User: What chemical problem does this site pose for a binder?

Advisor: The target, an immunoglobulin-like domain-containing protein from Mammaliicoccus, presents strands rich in small side chains, bordered by polar loops. A binder must cover a fairly flat surface while satisfying the polar groups around it. All structures, gains, losses and ties here are computed, not measured.

User: The target is: MPLITVPTKDLVYQGDHFDTMKGVKALDKKDGDITDKVTVKGNIDTSKTGLQYITYHVKDSDGYYYTYKRGVYVNDAELAPKPEITGIKDITVKKGKDFDLLKDVKAKDNSGKDLTSDIVTSGEVNTDKPGKYKVGYAVSDADGHITAQGRTITVK

The starting minibinder, 82 residues long, is: MLRRIIEQLRRLFKSGFRLRLLRFKNSDGDDRELFVRIIRRDDGTFRAQLFYFDDDGDIKSITLTADTAEDLFEKLAEYLEQ

Modelled complex:
Amino acid sequence: MPLITVPTKDLVYQGDHFDTMKGVKALDKKDGDITDKVTVKGNIDTSKTGLQYITYHVKDSDGYYYTYKRGVYVNDAELAPKPEITGIKDITVKKGKDFDLLKDVKAKDNSGKDLTSDIVTSGEVNTDKPGKYKVGYAVSDADGHITAQGRTITVK
Amino acid sequence: MLRRIIEQLRRLFKSGFRLRLLRFKNSDGDDRELFVRIIRRDDGTFRAQLFYFDDDGDIKSITLTADTAEDLFEKLAEYLEQ
């Protein structure tokens, strides 16, 4: 008889991408790993909070089968952990000096994975022209959760 | 204008649906910037979150959905032309 295992501790938040096969394994004593033969009925609509169900089915080469009904609770989006951006503060730079928008700016997801290279910026600073420049910083984690922060760069 | 924005979106997301900055000119010729995140959902539909910083520094966002990526790009382009 094949055995289907699914993740039980991953949290799902409203708006998340939910991959029905992520972390799913199907193992059969005779056929070995038959995860690629698993089929799924139903879907999880992550736009809606609350408990939802999908069903996994797999059959081995001898016709023995296993069906597993999985409950997935979709949490309110406001409860989702968000990536963190650090180093965003208003600063003043001297006219004529080059300025790197990402200098001292870091990002990480909730588990501590470095996301600094994934930061997306908006706005530009012309260090040859004194004035105030608004710039924005945003980053998305693997689950699609976003953090965005803005700051003002003053050129004098 | 709509066709140009759709081609820009196809190019921007050709390598995947990561968070991107879209730079475009609106119908008045003004330069605009918009953060765009696209997610392909389990049911095969698509969801886009668009956001920007307003003049006060506050984040404004809109969500769009569509059955296909091409339909999503059309909805995005129509929104951006307003």

How would you characterise the impact of R40E on the bound state?

Advisor: It is predicted to be destabilised. R40, on binder strand 2, hydrogen-bonds through its backbone to target H17, whereas glutamate keeps no lasting contact. The salt bridge from binder R41 to target D45 also goes, so the charge reversal may unsettle this whole edge.

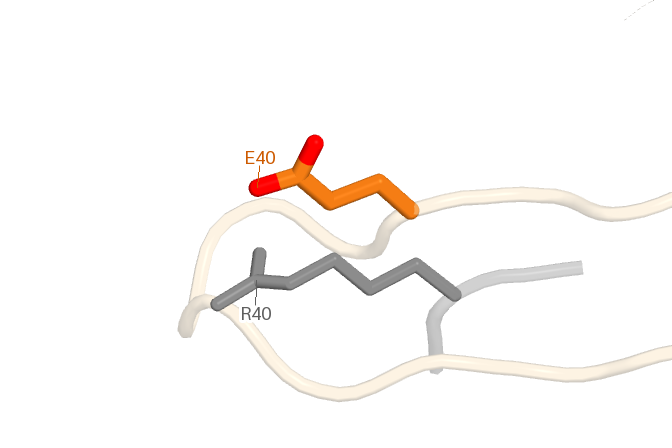
R40E, with no target residue near enough to draw; close-ups show old side chains in gray, new ones in orange and target residues in blue. Each close-up shows one of several predicted models, with close polar atoms joined by dashes; a bond that most other predictions lack is treated as absent in the text.

User: Is R23T/F35V/R41F a gain or a loss for binding?

Advisor: A large predicted loss, with no reliable binding pose. On strand 2, F35 covered target V120, T121, S122 and A138, and R41 paired with target D45; strand 1's R23 only grazed target E124. Losing the ring or the charge could matter, but this variant cannot separate them.

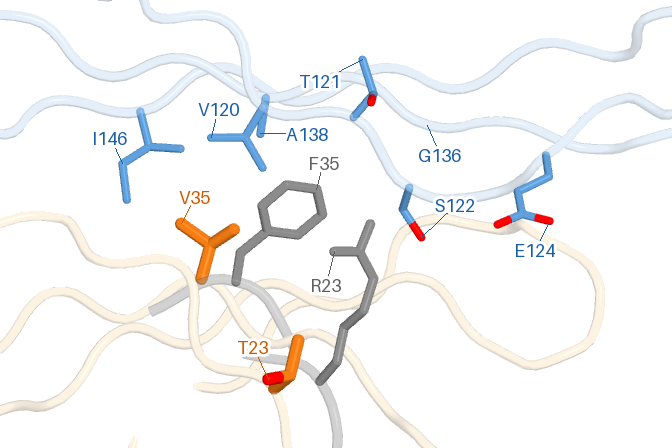
F35V and R23T, with target V120, T121, S122, E124 and A138.

User: Tell me whether F51A affects how the binder binds the target.

Advisor: It seems to: predicted binding improves, and this becomes the reference. F51, on strand 3, lay against target A138, I146 and A148; alanine keeps only I146. However, binder F35 now reaches A148 and binder L19 reaches I146, suggesting that the ring kept its neighbours from settling in.

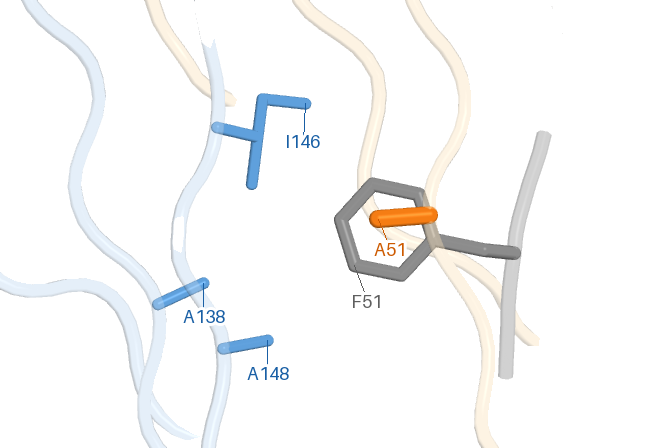
F51A, with target A138, I146 and A148.

User: Imagine a variant differing from the reference only by L19F/E33D/F35E. How would its affinity compare?

Advisor: Predicted affinity is far lower, and no dependable pose emerges. Loop residue L19 and F35 covered the patch around target V120 and A138, while strand 2's E33 hydrogen-bonded to target S122. Burying a carboxylate there is probably costly, though the bulkier 19 and shorter 33 may contribute.

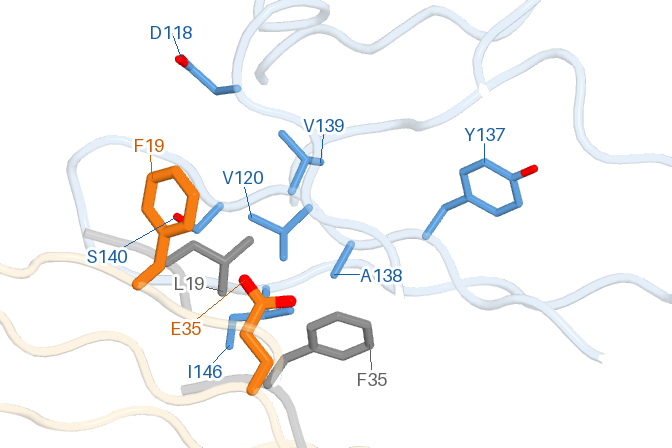
F35E and L19F laid onto the reference's pose, with target V120, A138, V139, S140 and I146.

User: I only have budget for variants that improve binding. Does R20Y/D43R/F53H qualify?

Advisor: It doesn't; predicted binding drops sharply. F53, on strand 3, spread over target G136, A148, Q149 and G150, while histidine just brushes G150. Loop residue 43 loses its hydrogen bond to target H17, and position 20 has no stable contact either way. Glycines leave exposed backbone that plausibly suits a broad nonpolar ring.

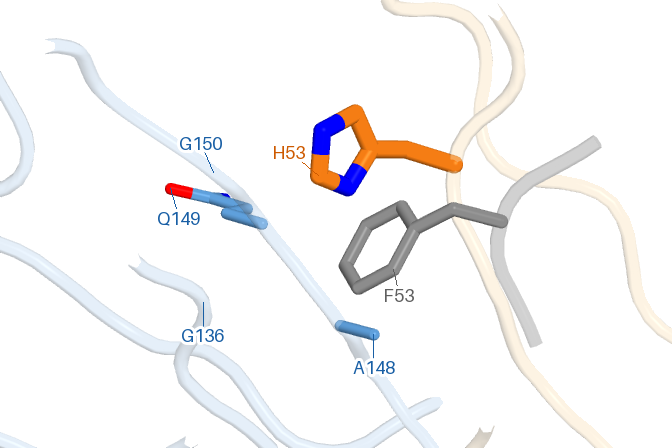
F53H, with target G136, A148, Q149 and G150.

User: What does D43A do to the bound state?

Advisor: It is essentially unaltered in the prediction. Alanine gives up the hydrogen bond and only skims target H17. That bond appears dispensable, which points suspicion towards F53H in the previous variant, although arginine at 43 could do harm of its own.

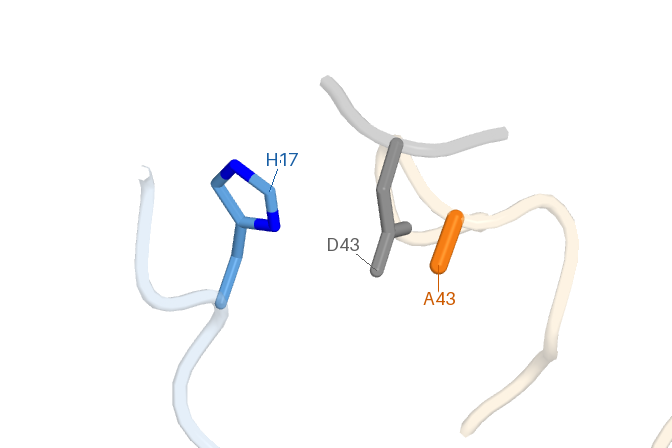
D43A, with target H17.

User: Is L19H a gain or a loss?

Advisor: Seemingly a large loss, with no trustworthy pose predicted. Leucine nestled among target V120, A138, V139, S140 and I146. A rigid, polar imidazole probably suits this mostly nonpolar patch poorly.

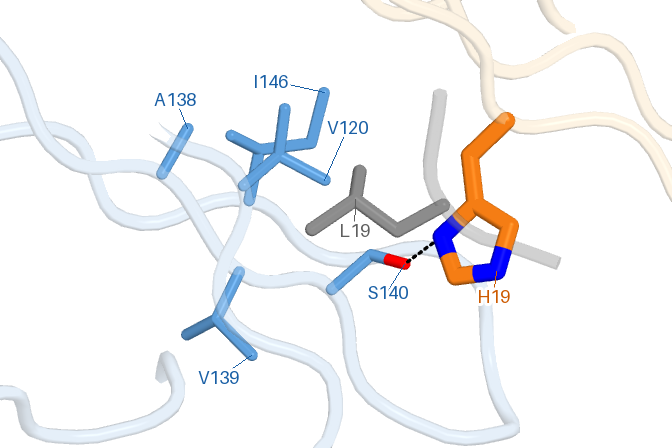
L19H, with target V120, A138, V139, S140 and I146.

User: Does E33K affect binding?

Advisor: It seems to: predicted binding weakens greatly. Glutamate hydrogen-bonded to target S122; lysine, which cannot accept such a bond, only grazes S122 and G123. Binder R37, I39 and R47 lose contacts too, suggesting a wider shift in fit.

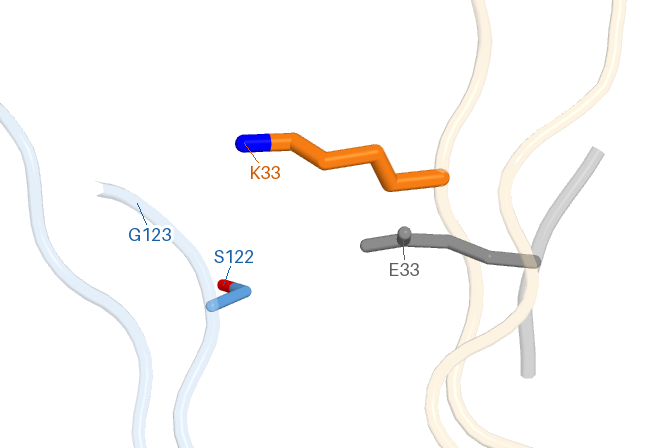
E33K, with target S122 and G123.

User: Suppose the only change is V36A. How does affinity compare?

Advisor: It is predicted to be lower. Both side chains on strand 2 hardly reach target I146, but binder R37 loses its packing against target S140 and I146, and binder Q49 its hydrogen bond to the I146 backbone. Valine favours strands and may brace these neighbours.

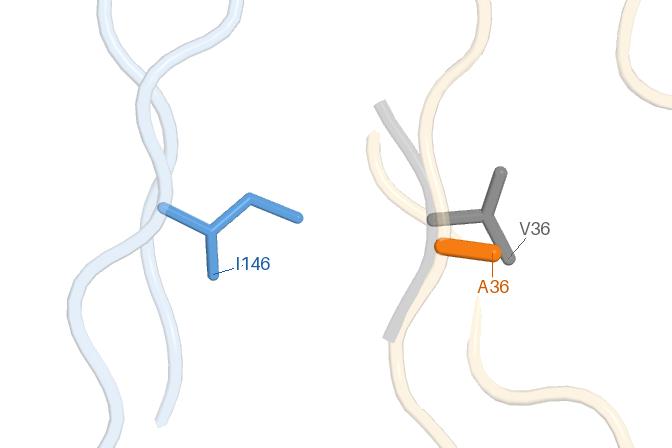
V36A, with target I146.

User: Does E33K/I39A/A51F earn a place in my budget?

Advisor: It doesn't; predicted binding falls steeply, leaving no credible pose. The variant removes the acceptor for target S122, trims strand 2's I39, which rested against target D143, and restores the ring beside target I146. E33K was already very damaging alone, so I39A cannot be judged.

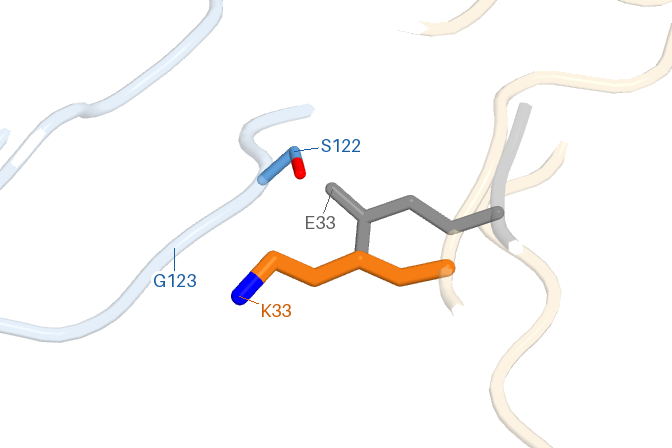
E33K, with target S122 and G123.

User: How does F35L affect the bound state?

Advisor: It is strongly destabilised in the prediction, with no convincing pose. Phenylalanine spanned target V120, S122, A138 and A148. Leucine is also hydrophobic, so the ring's flat breadth probably matters, consistent with the losing variants carrying valine or glutamate here.

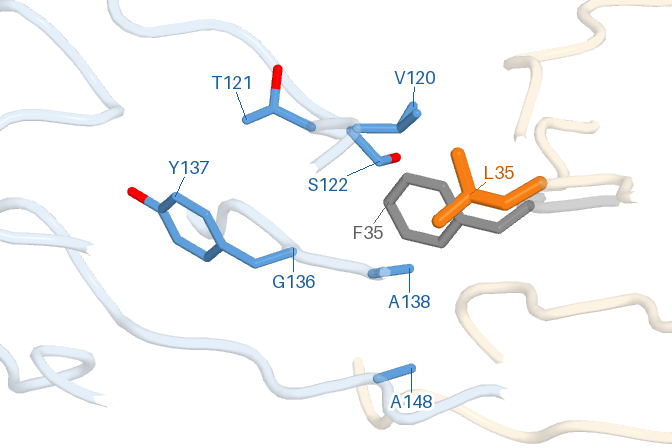
F35L, with target V120, S122, A138 and A148.

User: Would you call L21F/I39G/R41K a gain or a loss?

Advisor: A large predicted loss. Position 21, on strand 1, still meets target S122, and lysine at 41 leans on target G15, which arginine only brushed. Glycine abandons target D143, and binder E33 and R37 lose their hydrogen bonds to target S122 and S140. Glycine may loosen the strand, or the new ring may crowd E33.

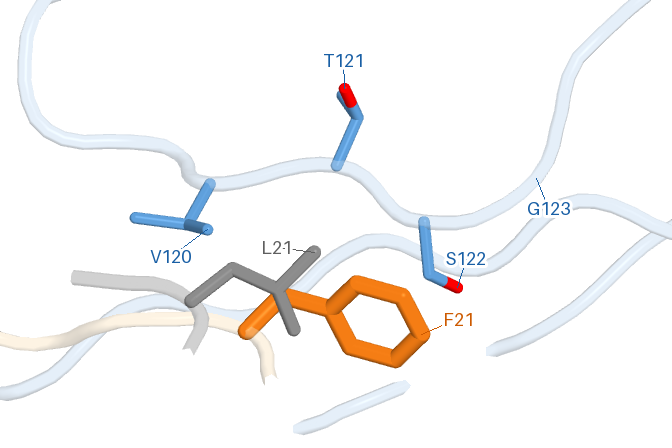
L21F, with target V120, T121, S122 and G123.

User: Tell me whether I39V affects binding.

Advisor: It doesn't appear to in the prediction. Isoleucine rested against target D143, while valine only skims the loop from A142 to G144. Both are β-branched, so strand support may count for more than that contact.

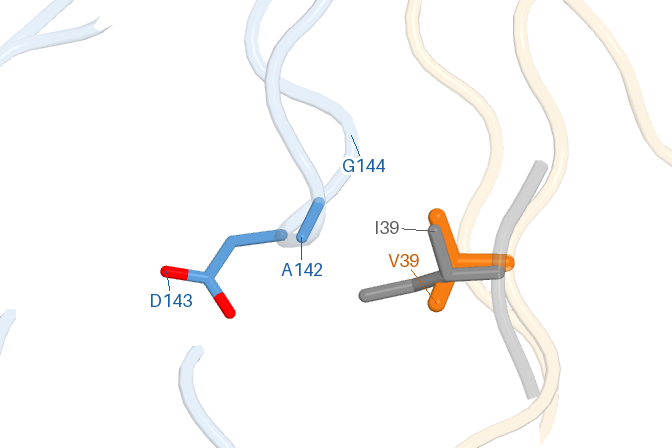
I39V, with target A142, D143 and G144.

User: Imagine the reference with L34A/I59V/T65F. How would affinity compare?

Advisor: Predicted affinity is higher, and this becomes the reference. On strand 4, F65 lies against target Q14, G15 and S47, where threonine had no lasting contact, and V59 keeps isoleucine's contact with target A148. Position 34, on strand 2, stays out of the interface. Binder R41 gains a hydrogen bond to target T46, and binder I39 reaches target G144. The added coverage may help, but no change is isolated.

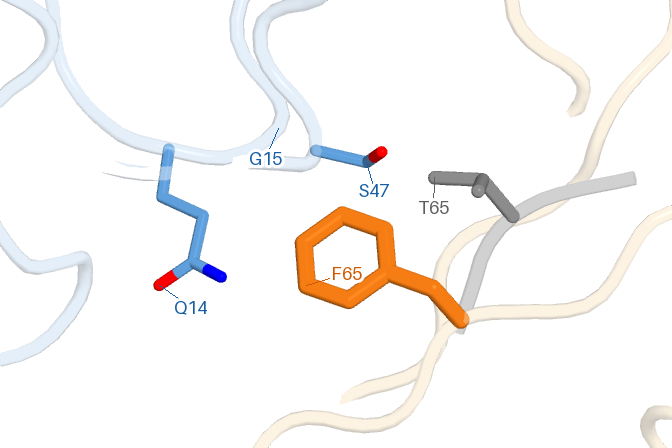
T65F, with target Q14, G15 and S47.

User: On the same budget, does R41Q/R47L/A51S qualify?

Advisor: It doesn't; predicted binding goes down. Glutamine loses the hydrogen bond to target T46. Leucine, on strand 3, keeps target G15 but cannot bond to the target D143 backbone as arginine did, while serine still meets target I146. Binder D42 also ends up near target D19, so removing positive charge may expose repulsion.

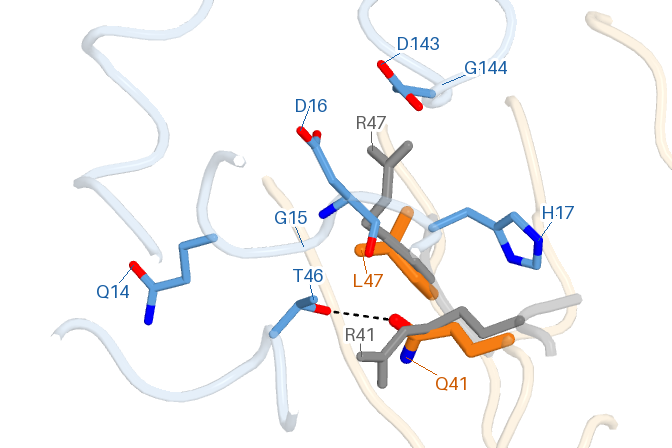
R41Q and R47L, with target G15, H17, T46 and D143.

User: What is the impact of R4N/I39V/T63L on the bound state?

Advisor: It is predicted to be about unaltered. Position 4, in the helix, has no stable target contact. Valine again loosens contact with target D143, while position 63, on strand 4, trades target A77 for Q14, and binder R47 gains a hydrogen bond to the target G144 backbone. These margins seem tolerant.

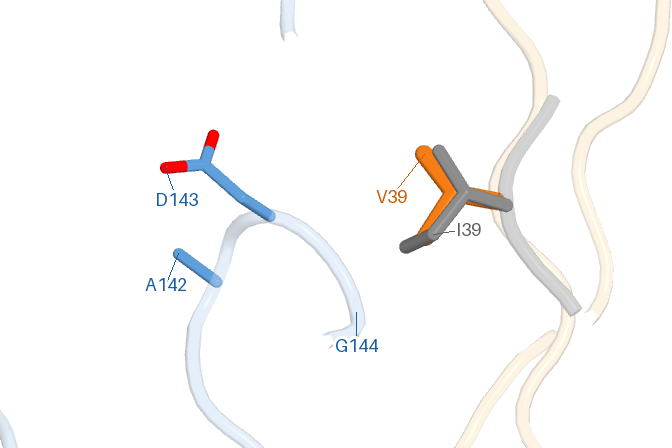
I39V, with target A142, D143 and G144.

User: Is F65V a gain or a loss?

Advisor: Seemingly neither; a predicted wash. Valine gives up target Q14 and S47 and only grazes G15, and binder D42 loses its hydrogen bond to target H17. The ring's contacts therefore seem inessential, which cautions against crediting them with the earlier gain.

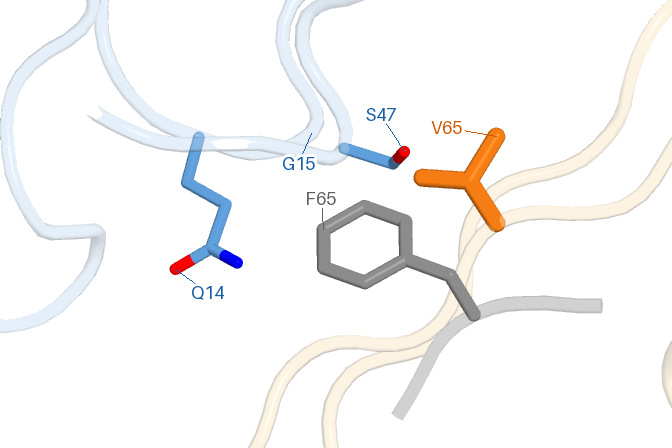
F65V, with target Q14, G15 and S47.

User: Does S15A/L22I/T63L affect binding?

Advisor: Not appreciably, in the prediction. Binder positions 15, in a loop, and 22, on strand 1, make no lasting contact before or after. Leucine at 63 again swaps target A77 for Q14. Binder R47 gains contact with target G144 while binder Q49 loses its bond to the target I146 backbone, perhaps an even trade.

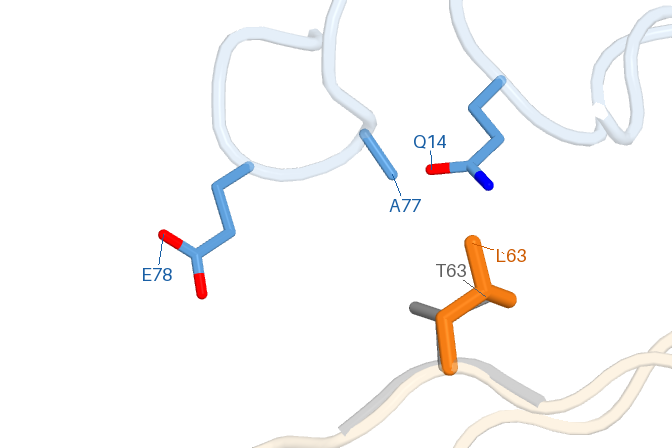
T63L, with target Q14, A77 and E78.

User: Which design is best overall?

Advisor: The one carrying L34A/F51A/I59V/T65F, predicted to bind far better than the start, with a confidently modelled interface.

Its sequence is: MLRRIIEQLRRLFKSGFRLRLLRFKNSDGDDREAFVRIIRRDDGTFRAQLAYFDDDGDVKSITLFADTAEDLFEKLAEYLEQ

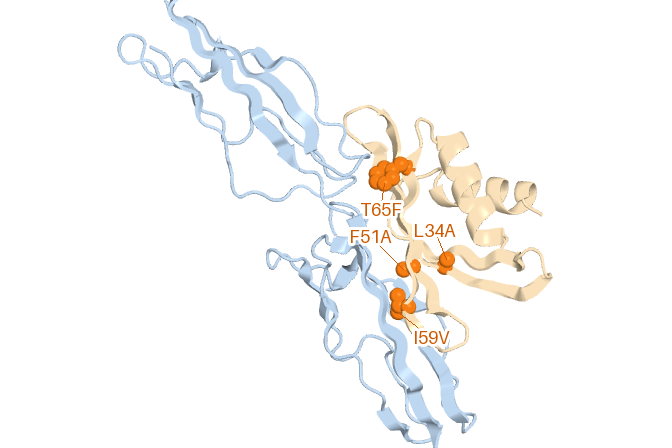
The final complex, with the target pale blue, the binder pale orange and side chains that differ from the start as orange spheres.

User: What does this target want from a binder?

Advisor: The predictions favour a closely fitted nonpolar centre: leucine at binder 19 and phenylalanine at 35 over target V120 and A138, with small alanine at 51 beside target I146. Phenylalanine at 53 probably suits target G136 and G150, though it is only changed alongside other positions.

Around that centre, they favour valine at 36 and glutamate over lysine at 33, although the final model shows no steady E33 contact. Binder R37, R41, R47 and Q49 supply hydrogen bonds to target S140, T46 and the D143 and I146 backbones, without being tested individually. Positions 39, 43, 63 and 65 tolerate the modest changes described.

The predictions argue against polar groups at 19 or 35, a smaller side chain at 35 or 36, an aromatic ring at 51, and charge reversals at 33 or 40.